Tuning a minibinder against a phage gp6-like head-tail connector protein

The target is a phage gp6-like head-tail connector protein from Eubacteriales: MIDCLSILSALREYYSAEGTDEELAPLCTAAAKEILPIISPKAEHSDIRLINLAAAMVNYRLCVKNMHSAEGVTSFKAGDVTVSVSPSAIIEQAEKEKAAATVAALPLLKDESFFFGQVSI

The starting design is a 68-residue minibinder with three helices: SAKAELDAIKAFLRRNRGYFSLLGAHKKWKKIMKELEEVDDDDDEEEIEKIKKKVAKKIKKILQHPNN

Backbone model:
Amino acid sequence: MIDCLSILSALREYYSAEGTDEELAPLCTAAAKEILPIISPKAEHSDIRLINLAAAMVNYRLCVKNMHSAEGVTSFKAGDVTVSVSPSAIIEQAEKEKAAATVAALPLLKDESFFFGQVSI
Amino acid sequence: SAKAELDAIKAFLRRNRGYFSLLGAHKKWKKIMKELEEVDDDDDEEEIEKIKKKVAKKIKKILQHPNN
């Protein structure tokens, strides 16, 4: 199984994830468990490509969770300048990162077990 | 007020910190946040307004042109 502490480290370093270890570790463990059945028997579970995939999965889930938050601050005004961020743009970018991490990890995954949209979110 | 709008910019930046990281703009996020946190309660409203508008334009540019 992919190491939970390694996933957590990547999540904090690459995605600036906020939260305590107690809040984030269960999500990292869940991602490791979701990937476990689709890892190729030949693959080393310490491979950085698997760790990065799990981190991207956790980040995507956090972005979706944050979109549903009652504290969604998506815009501000400063004089006649308005600045906004689309919640869908955030999710789209997080999904692109997950897709890229999936492609990078493909040599380490089982051939027929992976279909886009069939892997649990 | 200018102070309330400045606080709104800080809240926006904190809420979207992860998104700026996804865009490759975490260093710019940190610089802008530091600039905003150095604004004193004693600064007059005109000075705060200038800082607010300058920062808003920087943020808008980052969101329109990620990876600059």
């Amino acid at each position: 199984m992919i190491d939970c502490l390694s996933i957590l480290s990547a999540l904090r370093e690459y995605y600036s994830a906020e939260g305590t270890d107690e809040e984030l570790a269960p999500l990292c463990t869940a991602a490791a468990k979701e990937i476990l059945p689709i890892i190729s028997p030949k693959a080393e579970h310490s491979d950085i490509r698997l760790i990065n995939l799990a981190a991207a999965m956790v980040n995507y889930r956090l972005c979706v969770k944050n979109m549903h938050s009652a504290e969604g601050v998506t815009s501000f005004k400063a004089g006649d300048v308005t600045v906004s961020v689309s919640p869908s743009a955030i999710i789209e970018q997080a999904e692109k990162e997950k897709a890229a991490a999936t492609v990078a990890a493909l040599p380490l995954l089982k051939d027929e077990s992976f279909f886009f949209g069939q892997v649990s979110i | 007020s200018a102070k309330a709008e400045l606080d709104a910019i800080k809240a926006f930046l904190r809420r979207n910190r992860g998104y700026f990281s996804l865009l490759g703009a975490h260093k710019k996020w940190k610089k802008i946040m530091k600039e905003l946190e150095e604004v004193d309660d004693d600064d007059d409203e005109e000075e705060i307004e200038k800082i607010k508008k300058k920062v808003a334009k920087k943020i808008k540019k980052i969101l329109q042109h990620p990876n600059n």

The site on the target has two parts. A stretch of strands and loops presents the nonpolar Val73, Phe76, Val81, Val83 and Val85, while a helical region presents Tyr15, Asn66, Ile90, Gln93 and Ala94. The binder's first helix reaches both parts, and its third helix rests against the strands.

All structures and binding effects described here come from computation, not from experiments. Each mutant carries one or more swaps in the binder and is compared with the parent, the best design so far.

Q: What does E5Y + R17M do? In the binder's first helix, Glu5 grazes target Lys77, Ala78 and Gly79, and Arg17 rests on target Ser16.

A: The mutant is strongly disfavored by the calculation, and the parent stays. No reliable bound arrangement emerges, so contacts cannot show which swap is responsible.

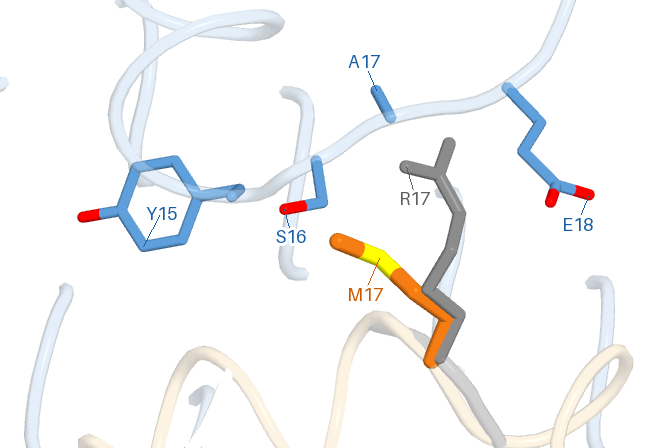
R17M is laid onto the parent's pose near target Tyr15, Ser16 and Glu18, with the old side chain gray, the new one orange and target residues blue. Here and below, any dashes link polar atoms that lie close in one sampled model; the text follows the consensus of the predictions, so the two can differ.

Q: How does N16F + Y19F fare? On the same helix, Asn16 hydrogen-bonds to the backbone of target Val73, and Tyr19 lies against target Val85, Ala89 and Ile90.

A: It is a poorer predicted binder and is dropped. Its placement on the target is uncertain. Phenylalanine lacks both asparagine's hydrogen-bonding amide and tyrosine's hydroxyl, and either loss could matter.

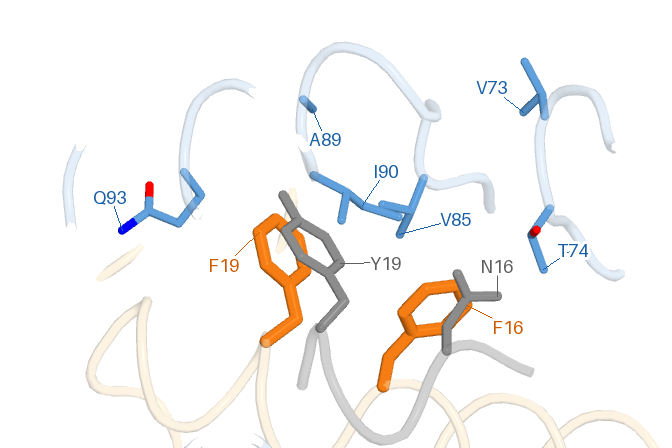
N16F + Y19F is shown with target Val73, Val85, Ala89 and Ile90.

Q: What about L22M? Binder Leu22, in the first helix, sits against target Tyr15, Gln93 and Ala94.

A: This mutant comes out far ahead in the prediction and becomes the parent. Met22 keeps those partners and also reaches target Glu97. Binder Tyr19 and Leu23 now meet target Gln93, although binder Lys60 loses a hydrogen bond to the backbone of target Thr82. Methionine's flexible, unbranched chain probably fits this helical surface better than forked leucine, letting its neighbors settle too.

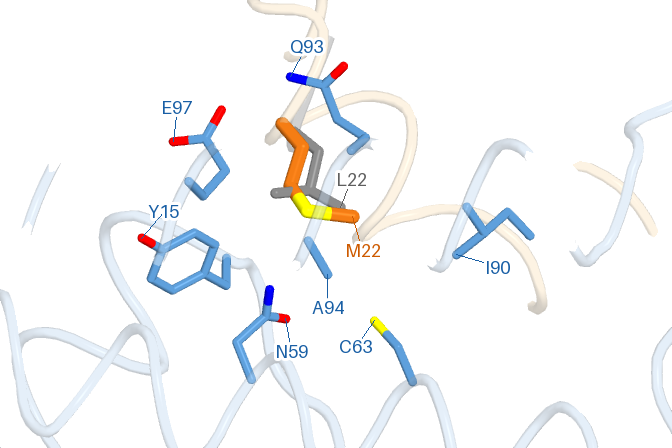
L22M is shown among target Tyr15, Gln93, Ala94 and Glu97.

Q: How does K57F compare? In the current parent, Lys57 of the third helix has no lasting contact with the target.

A: The prediction is about level, so the parent is retained. Phe57 leans on target Val81, but that nonpolar contact apparently adds little.

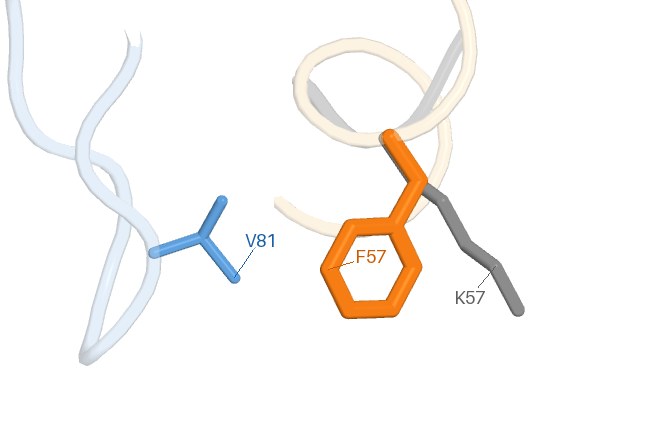
K57F is shown beside target Val81.

Q: What follows from F12I + L63P? Binder Phe12, in the first helix, lies across target Val73, Thr74, Ser75, Phe76, Val83 and Val85. Binder Leu63, in the third, brushes target Val83 and Ser84.

A: The pair is far inferior by the score and is discarded. No dependable complex is predicted. Isoleucine may not cover the surface that a flat ring does, and proline may disrupt the third helix, but the effects cannot be separated.

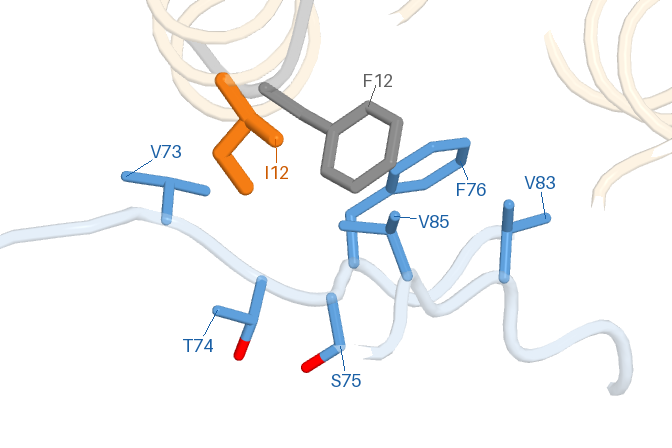
F12I is overlaid on the parent's pose, with target Val73, Phe76, Val83 and Val85.

Q: And Y19N + A56I? Binder Tyr19 touches target Val85, Ala89, Ile90 and Gln93, while Ala56 of the binder's third helix meets target Phe76 and Val81.

A: The mutant falls far behind in the prediction, leaving the parent in place. It finds no convincing position on the target. Small, polar asparagine may give up the ring's packing, or isoleucine may crowd a space that suits alanine.

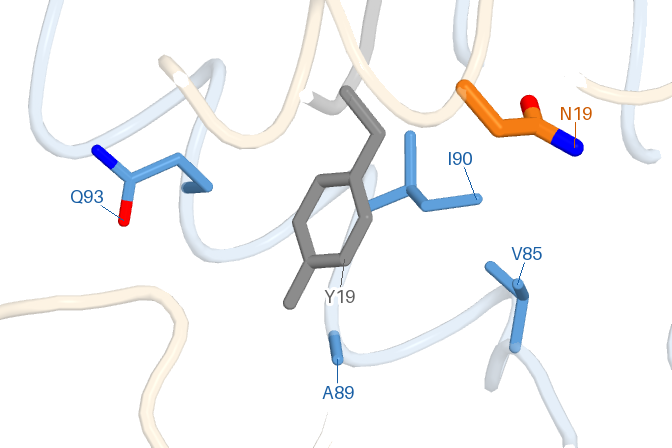
Y19N is shown with target Val85, Ala89, Ile90 and Gln93.

Q: What happens with F12S + Y19H? Binder Phe12 covers the target's strand region around Phe76, and binder Tyr19 the neighboring patch around Ile90.

A: The calculation strongly disfavors it, and neither swap is kept. The modelled complex is too uncertain to read contacts from. Both replacements are smaller and more polar, which plausibly suits these greasy patches poorly.

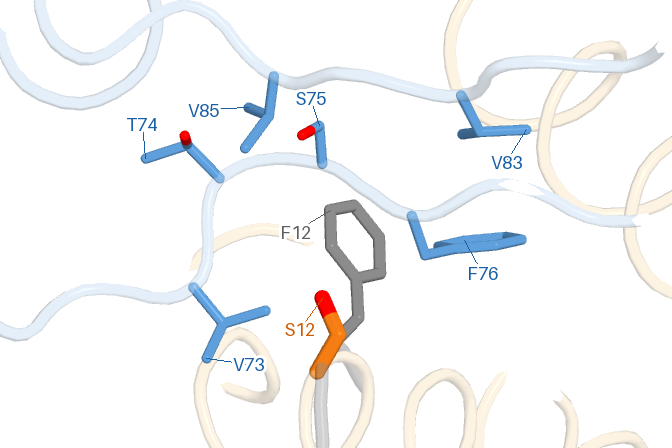
F12S is placed on the parent's pose beside target Val73, Phe76 and Val85.

Q: What is the effect of E5Q? Binder Glu5 only skims target Lys77, Ala78 and Gly79.

A: Predicted binding hardly changes, and the parent stands. Gln5 holds no steady contact, while binder Leu63 gains one with target Val85. The negative charge at this position seems to matter little in this parent.

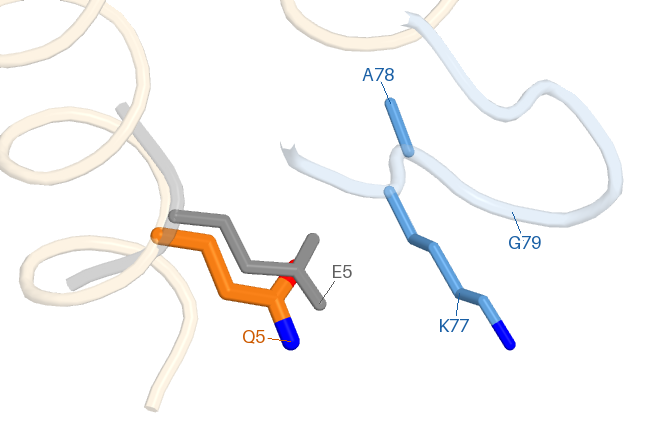
E5Q is shown near target Lys77, Ala78 and Gly79.

Q: Where does R15F + K57F land? Binder Arg15, in the first helix, rests against target Val73, and binder Lys57 has no regular partner on the target.

A: It is a better predicted binder, and both swaps pass into the new parent. Phe15 contacts target Asn66, Gly72 and Val73, Phe57 makes no lasting contact, and binder Phe12 loses touch with target Val83. Since K57F alone is neutral in the same background, R15F probably supplies the gain. A ring may lie well against this loop, where glycine leaves the backbone accessible.

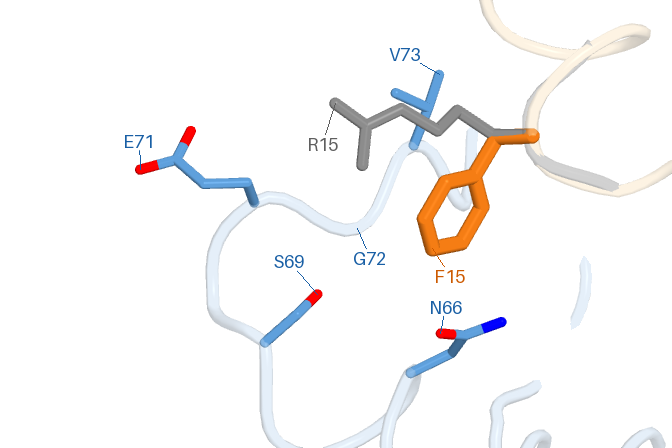
R15F is shown with target Asn66, Gly72 and Val73.

Q: What comes of F15R + M22L, which restores two starting residues? Binder Phe15 touches target Asn66, Gly72 and Val73, and binder Met22 touches target Tyr15, Gln93, Ala94 and Glu97.

A: By the score it is far inferior, so Phe15 and Met22 remain. Arg15 meets target Val73 and hydrogen-bonds to the backbone of target Asn66, and binder Lys52 picks up target Ala78. Leu22 keeps all of methionine's partners, even Glu97. The contacts alone therefore do not explain the drop, which may reflect how closely the side chains fit.

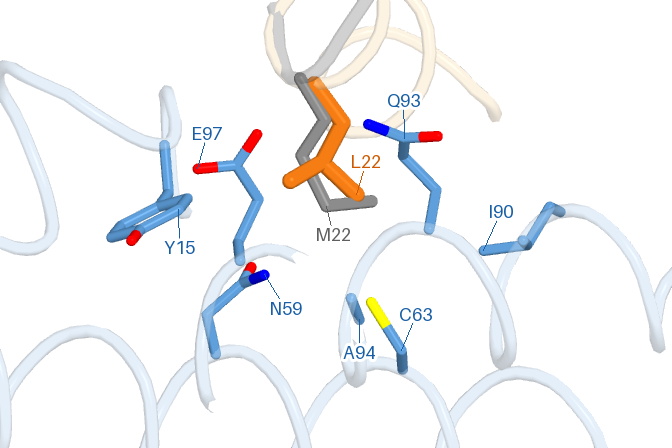
M22L is shown among target Tyr15, Gln93, Ala94 and Glu97.

Q: How does F12M + R17L do? Binder Phe12 spans target Val73 through Phe76 as well as Val85. Binder Arg17 now touches target Ser16 and forms a salt bridge with target Glu18.

A: This is a much poorer predicted binder and is set aside. It cannot be placed on the target with confidence. Losing the ring is a plausible cause, though a nonpolar leucine beside polar target residues could also contribute.

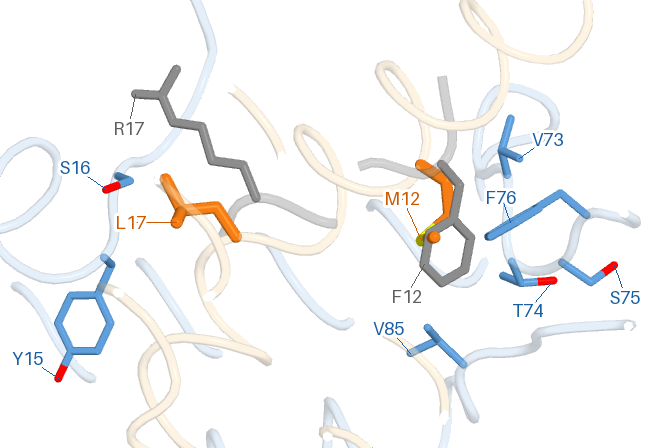
F12M + R17L is shown with target Ser16, Val73, Phe76 and Val85.

Q: What does K53R bring? Binder Lys53, in the third helix, makes no consistent contact with the target.

A: The calculation rates it about even with the parent, which stays. Arg53 forms a salt bridge with target Asp80. Such pairs often earn little at a surface, since both charges are already well solvated by water, and that may be the case here.

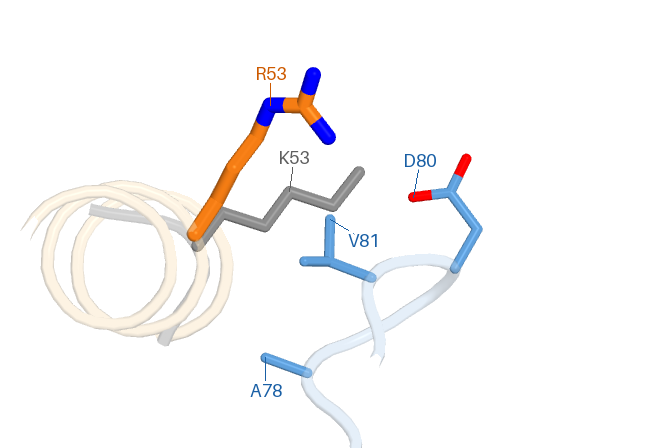
K53R is shown near target Ala78, Asp80 and Val81.

Q: What about R17Q? Binder Arg17 lies against target Ser16 and Glu18 and pairs with the latter's charge.

A: The prediction is roughly a tie, and Arg17 is retained. Gln17 keeps the contact with target Ser16 but loses the salt bridge. That bridge thus looks dispensable, at least when the replacement is polar.

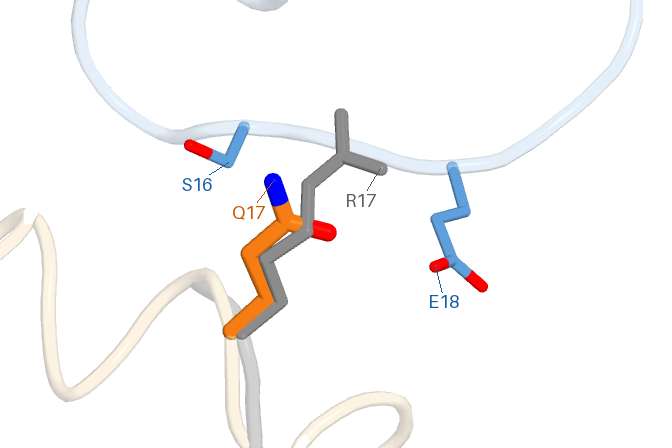
R17Q is shown beside target Ser16 and Glu18.

Q: How does N16Q + L36V turn out? Binder Asn16 hydrogen-bonds to the backbone of target Val73, while Leu36, in the binder's second helix, has no steady target contact.

A: The mutant is favored by the calculation and becomes the parent, with both swaps. Gln16 preserves the hydrogen bond, and Val36 likewise has no steady partner on the target. Binder Glu5 and Lys52 gain contact with target Ala78, and binder Lys60 with target Val83, while binder Tyr19 leaves target Ala89. The longer amide may let the binder sit differently, or valine may adjust how its helices pack, so neither swap can take the credit alone.

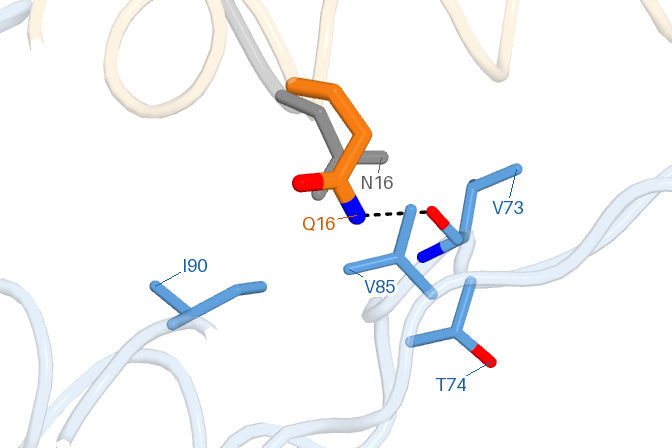
N16Q is shown with target Val73, Thr74, Val85 and Ile90.

Q: What results from E5M + Y19W? Binder Glu5 now rests on target Ala78 and hydrogen-bonds to the backbone of target Gly79. Binder Tyr19 meets target Val85, Ile90 and Gln93.

A: The pair comes out far behind in the prediction and is not carried forward. No trustworthy binding geometry appears. Tryptophan may be too bulky for the tyrosine's place, and methionine cannot be expected to keep the glutamate's hydrogen bond.

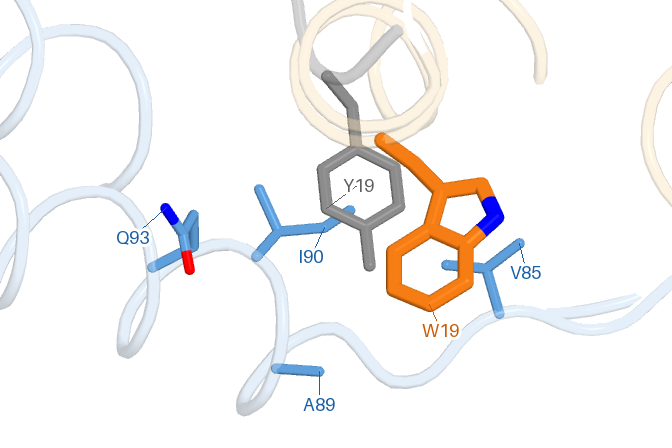
Y19W is shown with target Val85, Ala89, Ile90 and Gln93.

Q: How does E5Q + F12Y compare? Binder Glu5 engages target Ala78 and Gly79, and binder Phe12 lies over target Val73 through Phe76 and Val85.

A: It is heavily disfavored by the calculation, so the parent holds. Its position on the target is unresolved. Suspicion falls on F12Y, which may push a hydroxyl into a snug, mostly nonpolar spot, because E5Q alone is neutral. That neutral result, however, comes from a parent in which Glu5 is less engaged.

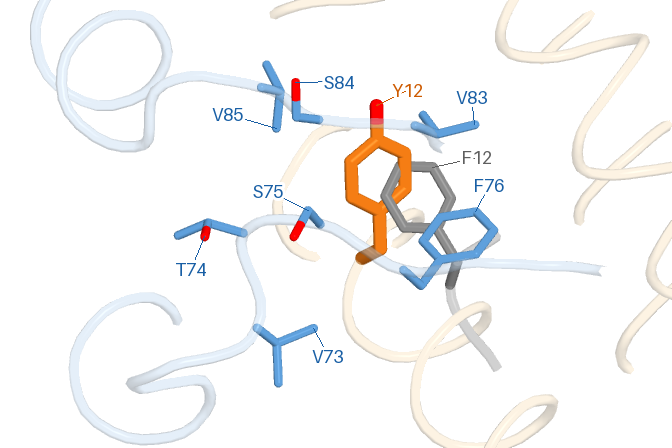
F12Y is shown among target Val73, Phe76, Val83 and Val85.

The best design overall carries R15F + N16Q + L22M + L36V + K57F. It is a far better predicted binder than the start, with a confidently modelled interface. Its sequence is: SAKAELDAIKAFLRFQRGYFSMLGAHKKWKKIMKEVEEVDDDDDEEEIEKIKKKVAFKIKKILQHPNN

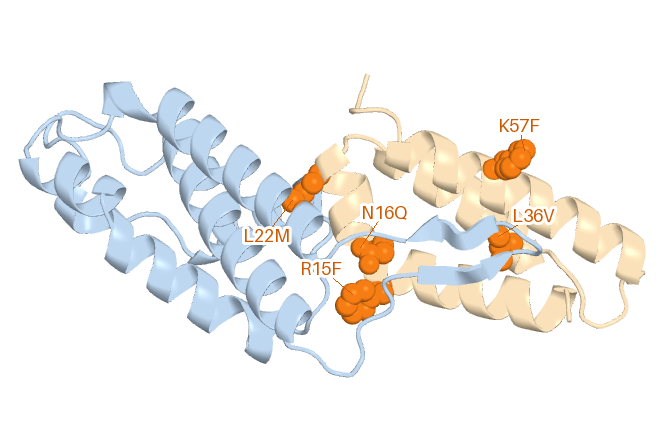
The whole final complex is shown with the target pale blue, the binder pale orange and the side chains that differ from the start as orange spheres.

For this target, the predictions favor a binder whose first helix carries most of the interface. They prefer phenylalanine at binder position 12, over target Val73 through Phe76, and probably another at 15, against target Asn66 and Gly72. The clearest preference is for flexible methionine over leucine at 22, beside target Tyr15 and Gln93. The favored design also keeps an amide at 16 to bond with the backbone of target Val73, and tyrosine at 19 against target Val85 and Ile90. Binder Ile9, Ala56 and Ile59 provide nonpolar cover for target Phe76.

The predictions are largely indifferent to salt bridges at binder positions 17 and 53. They disfavor every mutant that replaces binder Phe12 or Tyr19, even with a similar ring, and those that put a nonpolar residue at 17. Each of these mutants carries a second swap, so the blame is inferred, but they point to the changes a designer should avoid first.